User: What surface of the DUF1871 domain-containing protein does this 65-residue minibinder cover?

Target: MNRKANRAIIRKILLTEWDPIGVSDIPEAQDEYDAYSDTVFGMLTNQTASVDAIAQYLFKIATEHMELSYPELAERCDKAAKAIVELQSGR

Starting binder: SLSLEVYRALRRVRRRLDAGTATREDVEEAARLVERYARESGDERQAGLRGQPLLALQRGYRNAQ

Modelled complex:
């Protein structure tokens, strides 16, 4: 199993697949999700977190911290989580 | 760019709500920029991604009054 996941790649996945507030096309906002990418990196490297665990974390951030509630949010969380877990080649 | 102006306006409202200094004008400026973005972008998904944070911030402002 490849465990070469790193924070920069996770940042990019959060910007491209998750991006719950629409900042992925704003060069000045590319660091907006860095705290969450740090947490996810730790979940992968220290805890071997599942897709479901990472998706649930992202969903809690978007619904509780950011107070968002739109229908495609759960799907975006799942897609981002799947991409993140796939960094470890644990398909 | 208009995307950057919207982002900065929404972030300003968030920061000022956290500090207890947000004004009606802060919220109204953000709302005008989000509405302008929705009109000009032609992309309903991208417009919705800005509208949802605006709604959350408007609720936060009303609740702080």
């Amino acid at each position: 199993m490849n465990r070469k996941a790193n924070r920069a790649i996770i940042r990019k996945i959060l910007l491209t697949e998750w991006d719950p507030i629409g900042v992925s096309d704003i060069p000045e906002a590319q660091d907006e999700y860095d705290a969450y990418s740090d947490t996810v990196f730790g979940m992968l490297t220290n805890q071997t977190a599942s897709v479901d665990a990472i998706a649930q974390y992202l969903f809690k951030i978007a619904t509780e911290h950011m107070e968002l509630s739109y229908p495609e949010l759960a799907e975006r969380c799942d897609k981002a989580a799947k991409a993140i877990v796939e960094l470890q080649s644990g398909r | 760019s208009l995307s950057l102006e919207v982002y900065r306006a929404l972030r300003r409202v968030r920061r000022r709500l956290d500090a207890g200094t947000a004004t009606r004008e802060d919220v109204e400026e953000a709302a005008r920029l989000v509405e302008r973005y929705a009109r000009e972008s032609g992309d309903e998904r991208q417009a919705g991604l800005r509208g949802q944070p605006l709604l959350a911030l408007q609720r936060g402002y009303r609740n702080a009054q």

Expert: The modelled site centres on a target loop where hydrophobic I21, V23 and I26 lie among acidic D19, D25 and E28. It extends to helical E32 and a second stretch that includes E67, L68, Y70 and R76. The starting binder has no reliable placement there. Every structure and effect on binding here comes from computation, not experiment.

User: Taking the best design so far as the parent, assess whether R45E/L49Y/Q52W damages binding.

Expert: It does; predicted binding suffers. These mutations reverse a charge and add aromatic bulk on binder helix 3. Neither design docks convincingly, so contacts cannot explain the drop.

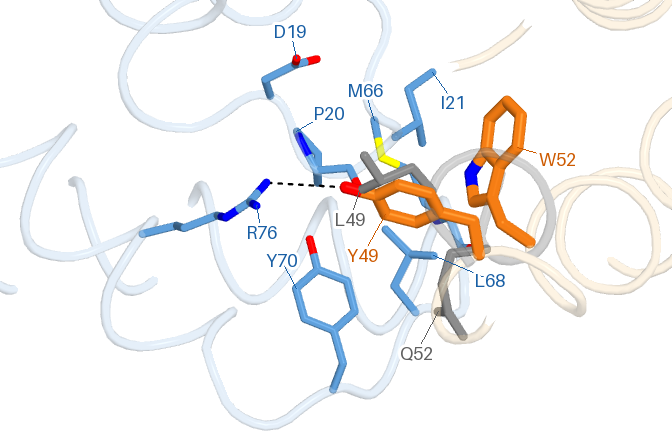
L49Y/Q52W near target I21, Y70 and R76, with the old binder overlaid on the new pose, old side chains gray, new ones orange and target residues blue. Throughout, dashed lines are the polar contacts of just the one model drawn; the discussion ignores those that don't recur across predictions.

User: What happens to binding when the binder carries A56R?

Expert: It is predicted to deteriorate. A small helix 3 side chain becomes long and positive, and the binder's placement stays uncertain.

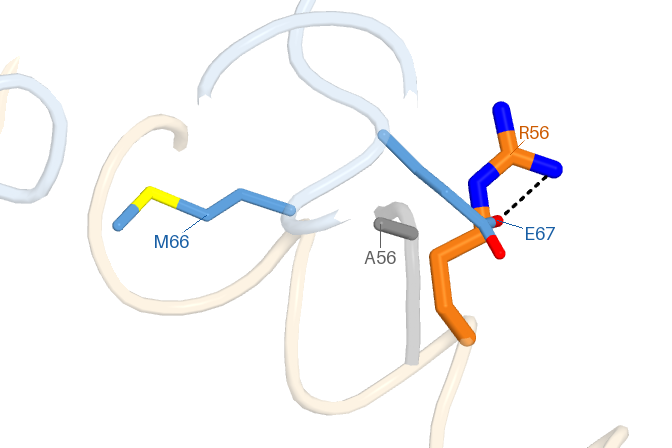
A56R beside target M66 and E67.

User: If L4V/Y7E/P53I were built, would it beat the parent?

Expert: Probably not; it is expected to fall short. Helix 1 has a leucine shortened and a ring exchanged for an acid, while helix 3 loses a proline. No dependable structure shows which matters.

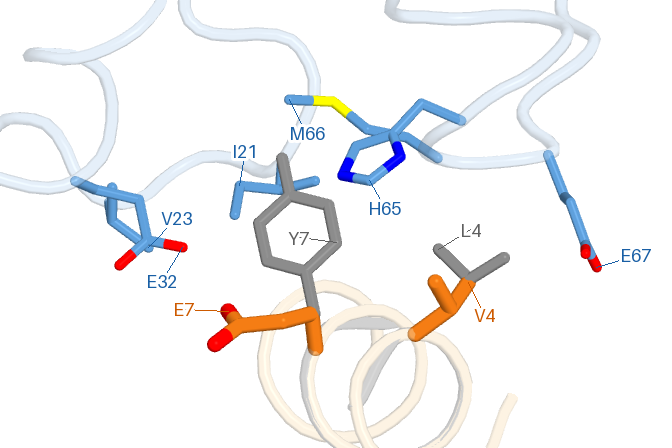
L4V/Y7E near target I21, V23 and E32, with the old binder overlaid on the new pose.

User: Would Y7F bind any differently from the parent?

Expert: Yes, more weakly in the prediction. The mutation removes only a hydroxyl from helix 1, which suggests that group is useful, though no partner can be assigned to it here.

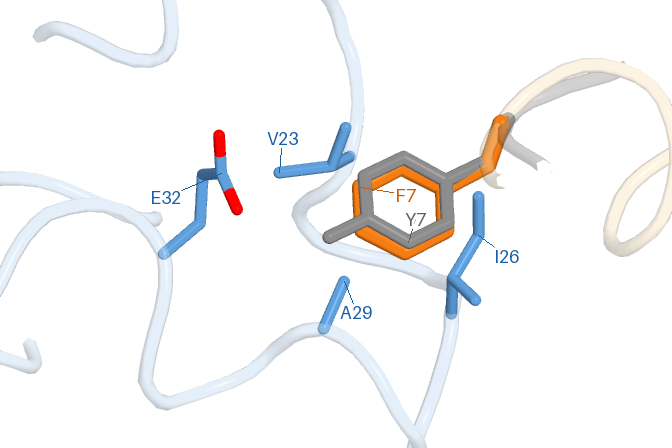
Y7F among target V23, I26, A29 and E32.

User: Assess whether L4F damages binding.

Expert: It does; computed binding weakens. A larger, flat side chain replaces leucine on helix 1, but the docking is too uncertain to supply a reason.

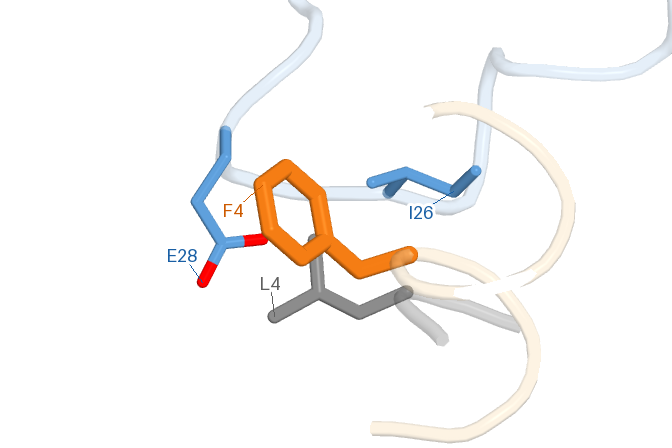
L4F beside target I26 and E28.

User: What happens with Y7F/Q46R/A56V?

Expert: Modelled binding deteriorates. The hydroxyl goes again, while helix 3 gains a positive charge and a branched side chain. There are no trustworthy contacts to compare, and the starting design remains the parent.

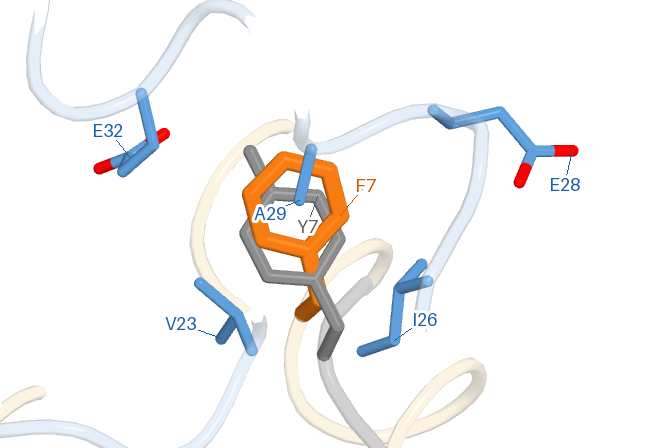
Y7F near target V23, I26, E28 and E32.

User: Would a P53H variant beat the parent?

Expert: Most likely, yes, by a large predicted margin. The binder now has a well-defined pose, with H53 on helix 3 resting against target I21. Proline lacks the backbone NH that helical hydrogen bonding needs, so replacing it plausibly steadies the helix, while the histidine ring offers I21 a flat face. This becomes the parent.

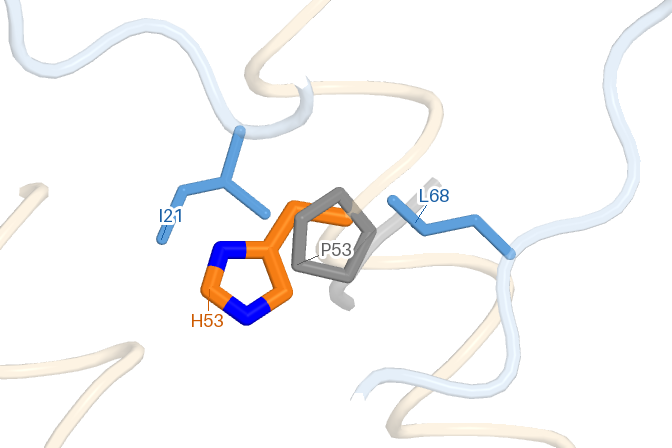
P53H beside target I21 and L68.

User: Would Q46K/Q52E/N63R bind any differently?

Expert: Yes, it is predicted to bind more strongly. On helix 3, K46 keeps glutamine's contact with target G22 and hydrogen bond to S24, and adds salt bridges to D19 and D25. Binder R63 pairs with target E67, where asparagine had no lasting contact, and E52 lies against target Y70 as glutamine did. Matching the acidic surface with positive charges probably helps, although no mutation is isolated. All three carry forward.

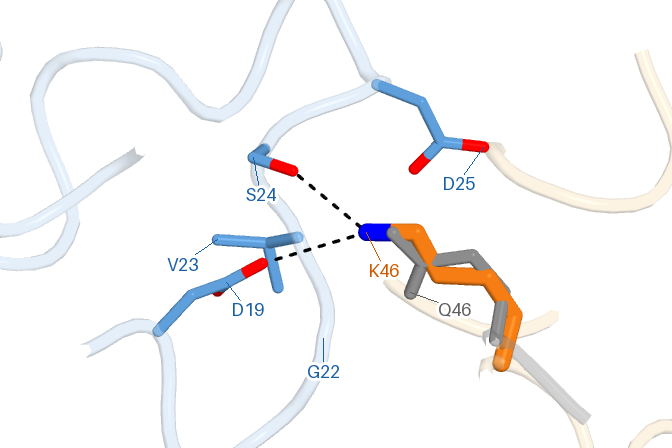
Q46K near target D19, G22, S24 and D25.

User: Assess whether R50F/H53R/Y61F damages binding.

Expert: It does; predicted binding suffers greatly. Binder R50 forms a salt bridge with target D25 and a hydrogen bond to the G22 backbone, whereas F50 only grazes I21, G22 and I26. Binder K46 also loses its links to target D19 and S24 and its packing against D25. Further along helix 3, R53 still meets target I21, and position 61 has no stable contact either way. The blame cannot be apportioned.

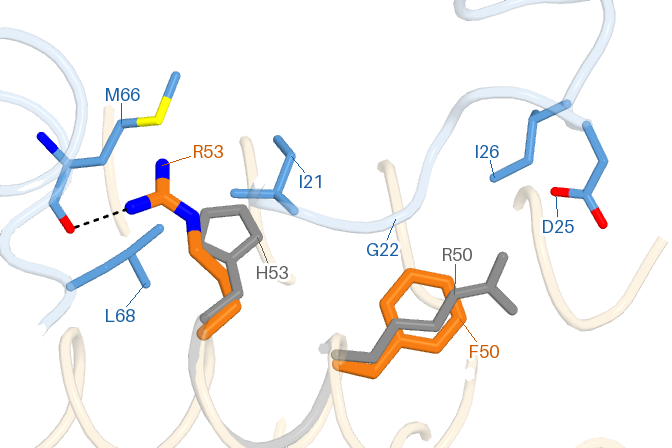
R50F/H53R near target I21, G22, D25 and I26.

User: What happens with R50M/E52Q/A56Q?

Expert: Binding is expected to deteriorate sharply. The mutations neutralize the binder residues facing target D25 and Y70 and enlarge the alanine against E67. The variant no longer settles into a clear pose, leaving the cause open.

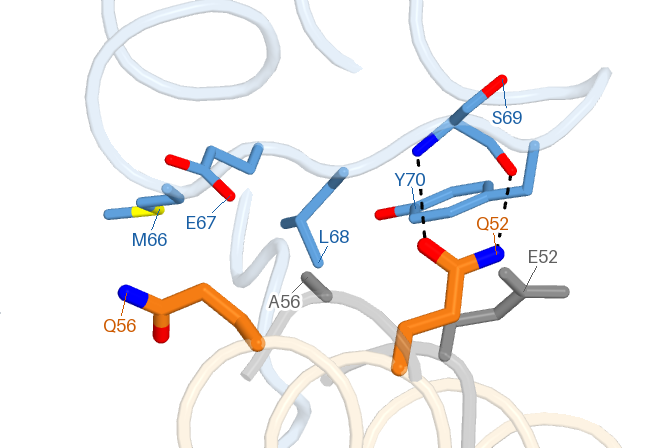
E52Q/A56Q near target E67, L68 and Y70.

User: If built, would L4N/Y7I/A56L outdo the parent?

Expert: Probably not; it falls far short in the prediction. In the parent, binder L4 touches target E28 and A56 touches E67, while Y7 nestles among target V23, I26, A29 and E32 and hydrogen-bonds to E32. Isoleucine offers neither ring nor hydroxyl, which may contribute, but the variant cannot be placed reliably.

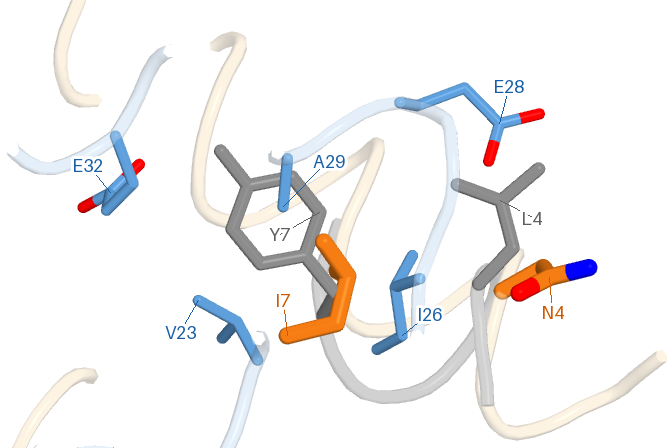
L4N/Y7I near target V23, I26, E28 and E32.

User: Would E52R/H53R/R63K change binding?

Expert: Yes, modelled binding is much weaker. Binder position 52 leaves target Y70 and merely brushes L68 and S69. K63 loses the salt bridge to target E67 despite keeping its charge, perhaps because lysine has less reach. R53 still contacts target I21. H53R now features in two steep declines, though never alone.

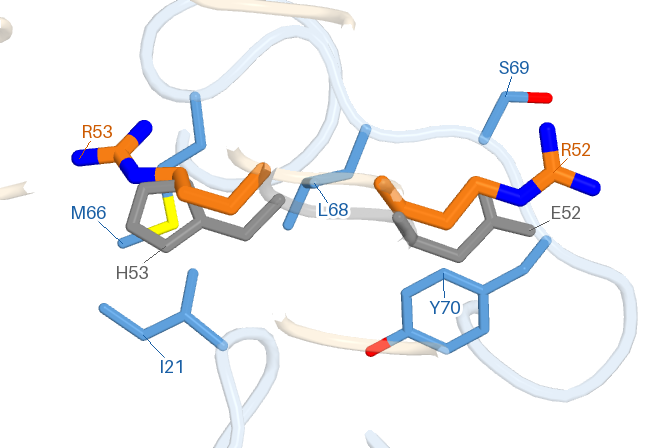
E52R/H53R near target I21, L68, S69 and Y70.

User: Assess whether R45W/K46N/R63A harms binding.

Expert: It does; computed binding suffers. Binder R45 sits close to the similarly charged target R76, whereas W45 packs against E72 and R76, and binder L49 gains contact with target I21. However, N46 and A63 give up the salt bridges to target D19, D25 and E67, and binder D43 comes near the like charge of D25. The lost charge pairing plausibly outweighs the new packing.

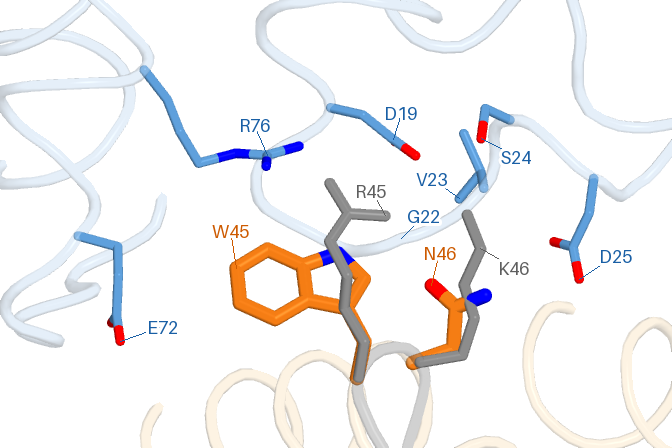
R45W/K46N near target D19, D25, E72 and R76.

User: What happens when the binder carries Y7Q/R14K/A56R?

Expert: Predicted binding drops steeply. The variant removes the Y7 ring, shortens the helix 1 arginine that pairs with target E32, and puts bulk against target E67. Any of these could matter, and its placement is too doubtful to tell.

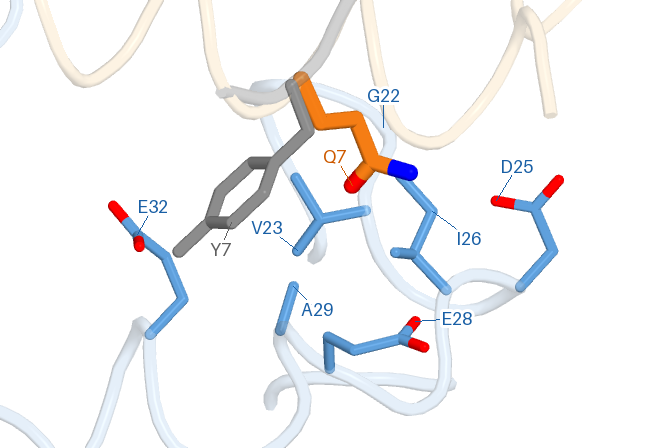
Y7Q near target V23, I26 and E32, with the variant overlaid on the parent's pose.

User: Would an H53Y variant beat the parent?

Expert: Probably not; they are predicted to be about even. Tyrosine keeps the contact with target I21 and adds L68, while binder K46 loses its salt bridge to target D25. These changes may offset each other, and either ring seems acceptable. The parent keeps H53.

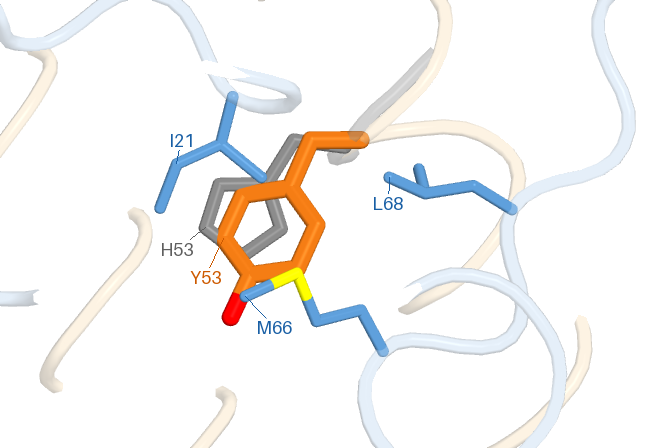
H53Y beside target I21, M66 and L68.

User: Would L49A/R50F/E52A bind any differently?

Expert: Yes, it is expected to bind more strongly. Binder L49 lies against target G22, Y70 and R76, whereas A49 meets I21, and A52 retains the Y70 contact. F50 gives up arginine's bonds to target G22 and D25 and only skims the loop. On helix 1, Y7 and R11 gain packing against target E28 and R8 gains a salt bridge to it. Binder S3 loses its packing against target I26, and K46 its links to D19 and S24.

Smaller helix 3 side chains may let the binder reseat with helix 1 better engaged. R50F is evidently tolerable in this company, despite its presence in an earlier decline. This variant becomes the parent.

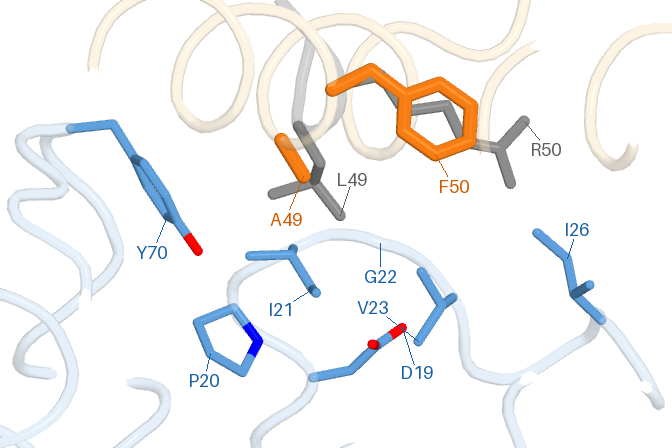
L49A/R50F near target I21, G22, I26 and Y70.

User: Assess whether R14M damages binding.

Expert: It does; predicted binding suffers severely. Neutral methionine cannot keep the salt bridge to target E32 and hardly reaches it. Binder Y7, R8 and R11 also lose contacts with target E28. Binder S3 regains target I26 and K46 hydrogen-bonds to the G22 backbone, but these do not compensate. This single mutation suggests that R14 holds helix 1 in place.

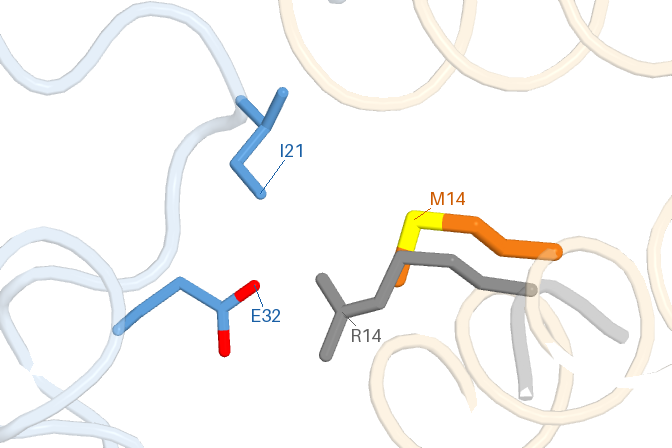
R14M with target I21 and E32.

User: What happens with S3M/A49W/H53L?

Expert: Modelled binding deteriorates greatly. In the parent, S3 on helix 1 scarcely reaches target I26, while A49 and H53 both rest on I21. Tryptophan may crowd that spot and leucine lacks a ring, but no credible pose is available to check either idea.

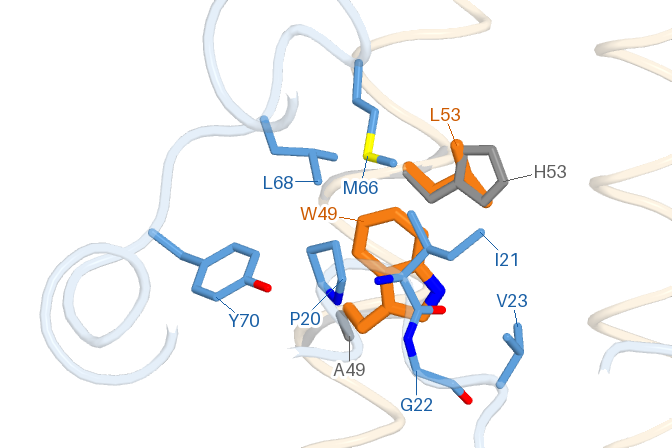
A49W/H53L near target I21, L68 and Y70, with the variant overlaid on the parent's pose.

User: Which design ranks best overall?

Expert: The one carrying Q46K/L49A/R50F/Q52A/P53H/N63R relative to the start. It has a confidently modelled interface and is predicted to bind far better than the starting binder.

Its sequence: SLSLEVYRALRRVRRRLDAGTATREDVEEAARLVERYARESGDERKAGAFGAHLLALQRGYRRAQ

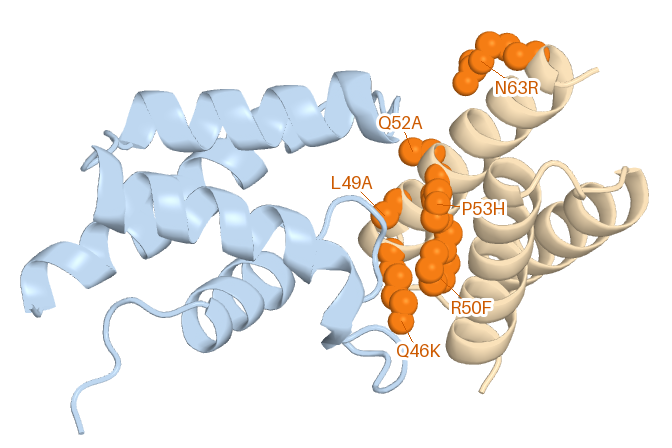
The whole final complex, with the target pale blue, the binder pale orange and side chains that differ from the start as orange spheres.

User: What does this target want from a binder?

Expert: The predictions favor rings against the hydrophobic part of the target loop, surrounded by positive charges that meet its acids. On binder helix 1, that means tyrosine at 7, covering target V23, I26 and A29 and hydrogen-bonding to E32, and arginine at 14, also paired with E32. Binder L4, R8 and R11 engage target E28.

On helix 3, they favor histidine or tyrosine at 53 against target I21. In the best design, binder R45 pairs with target D19, K46 with D25, and R59 and R63 with E67. Alanines at 49, 52 and 56 fit against target I21, Y70 and E67, respectively, although the support for positions 46, 49, 52 and 63 comes only from combined mutations.

The predictions argue against proline at 53, removing the Y7 hydroxyl or the R14 charge, phenylalanine at 4 and, more tentatively, arginine at 53 or bulky side chains at 49 and 56.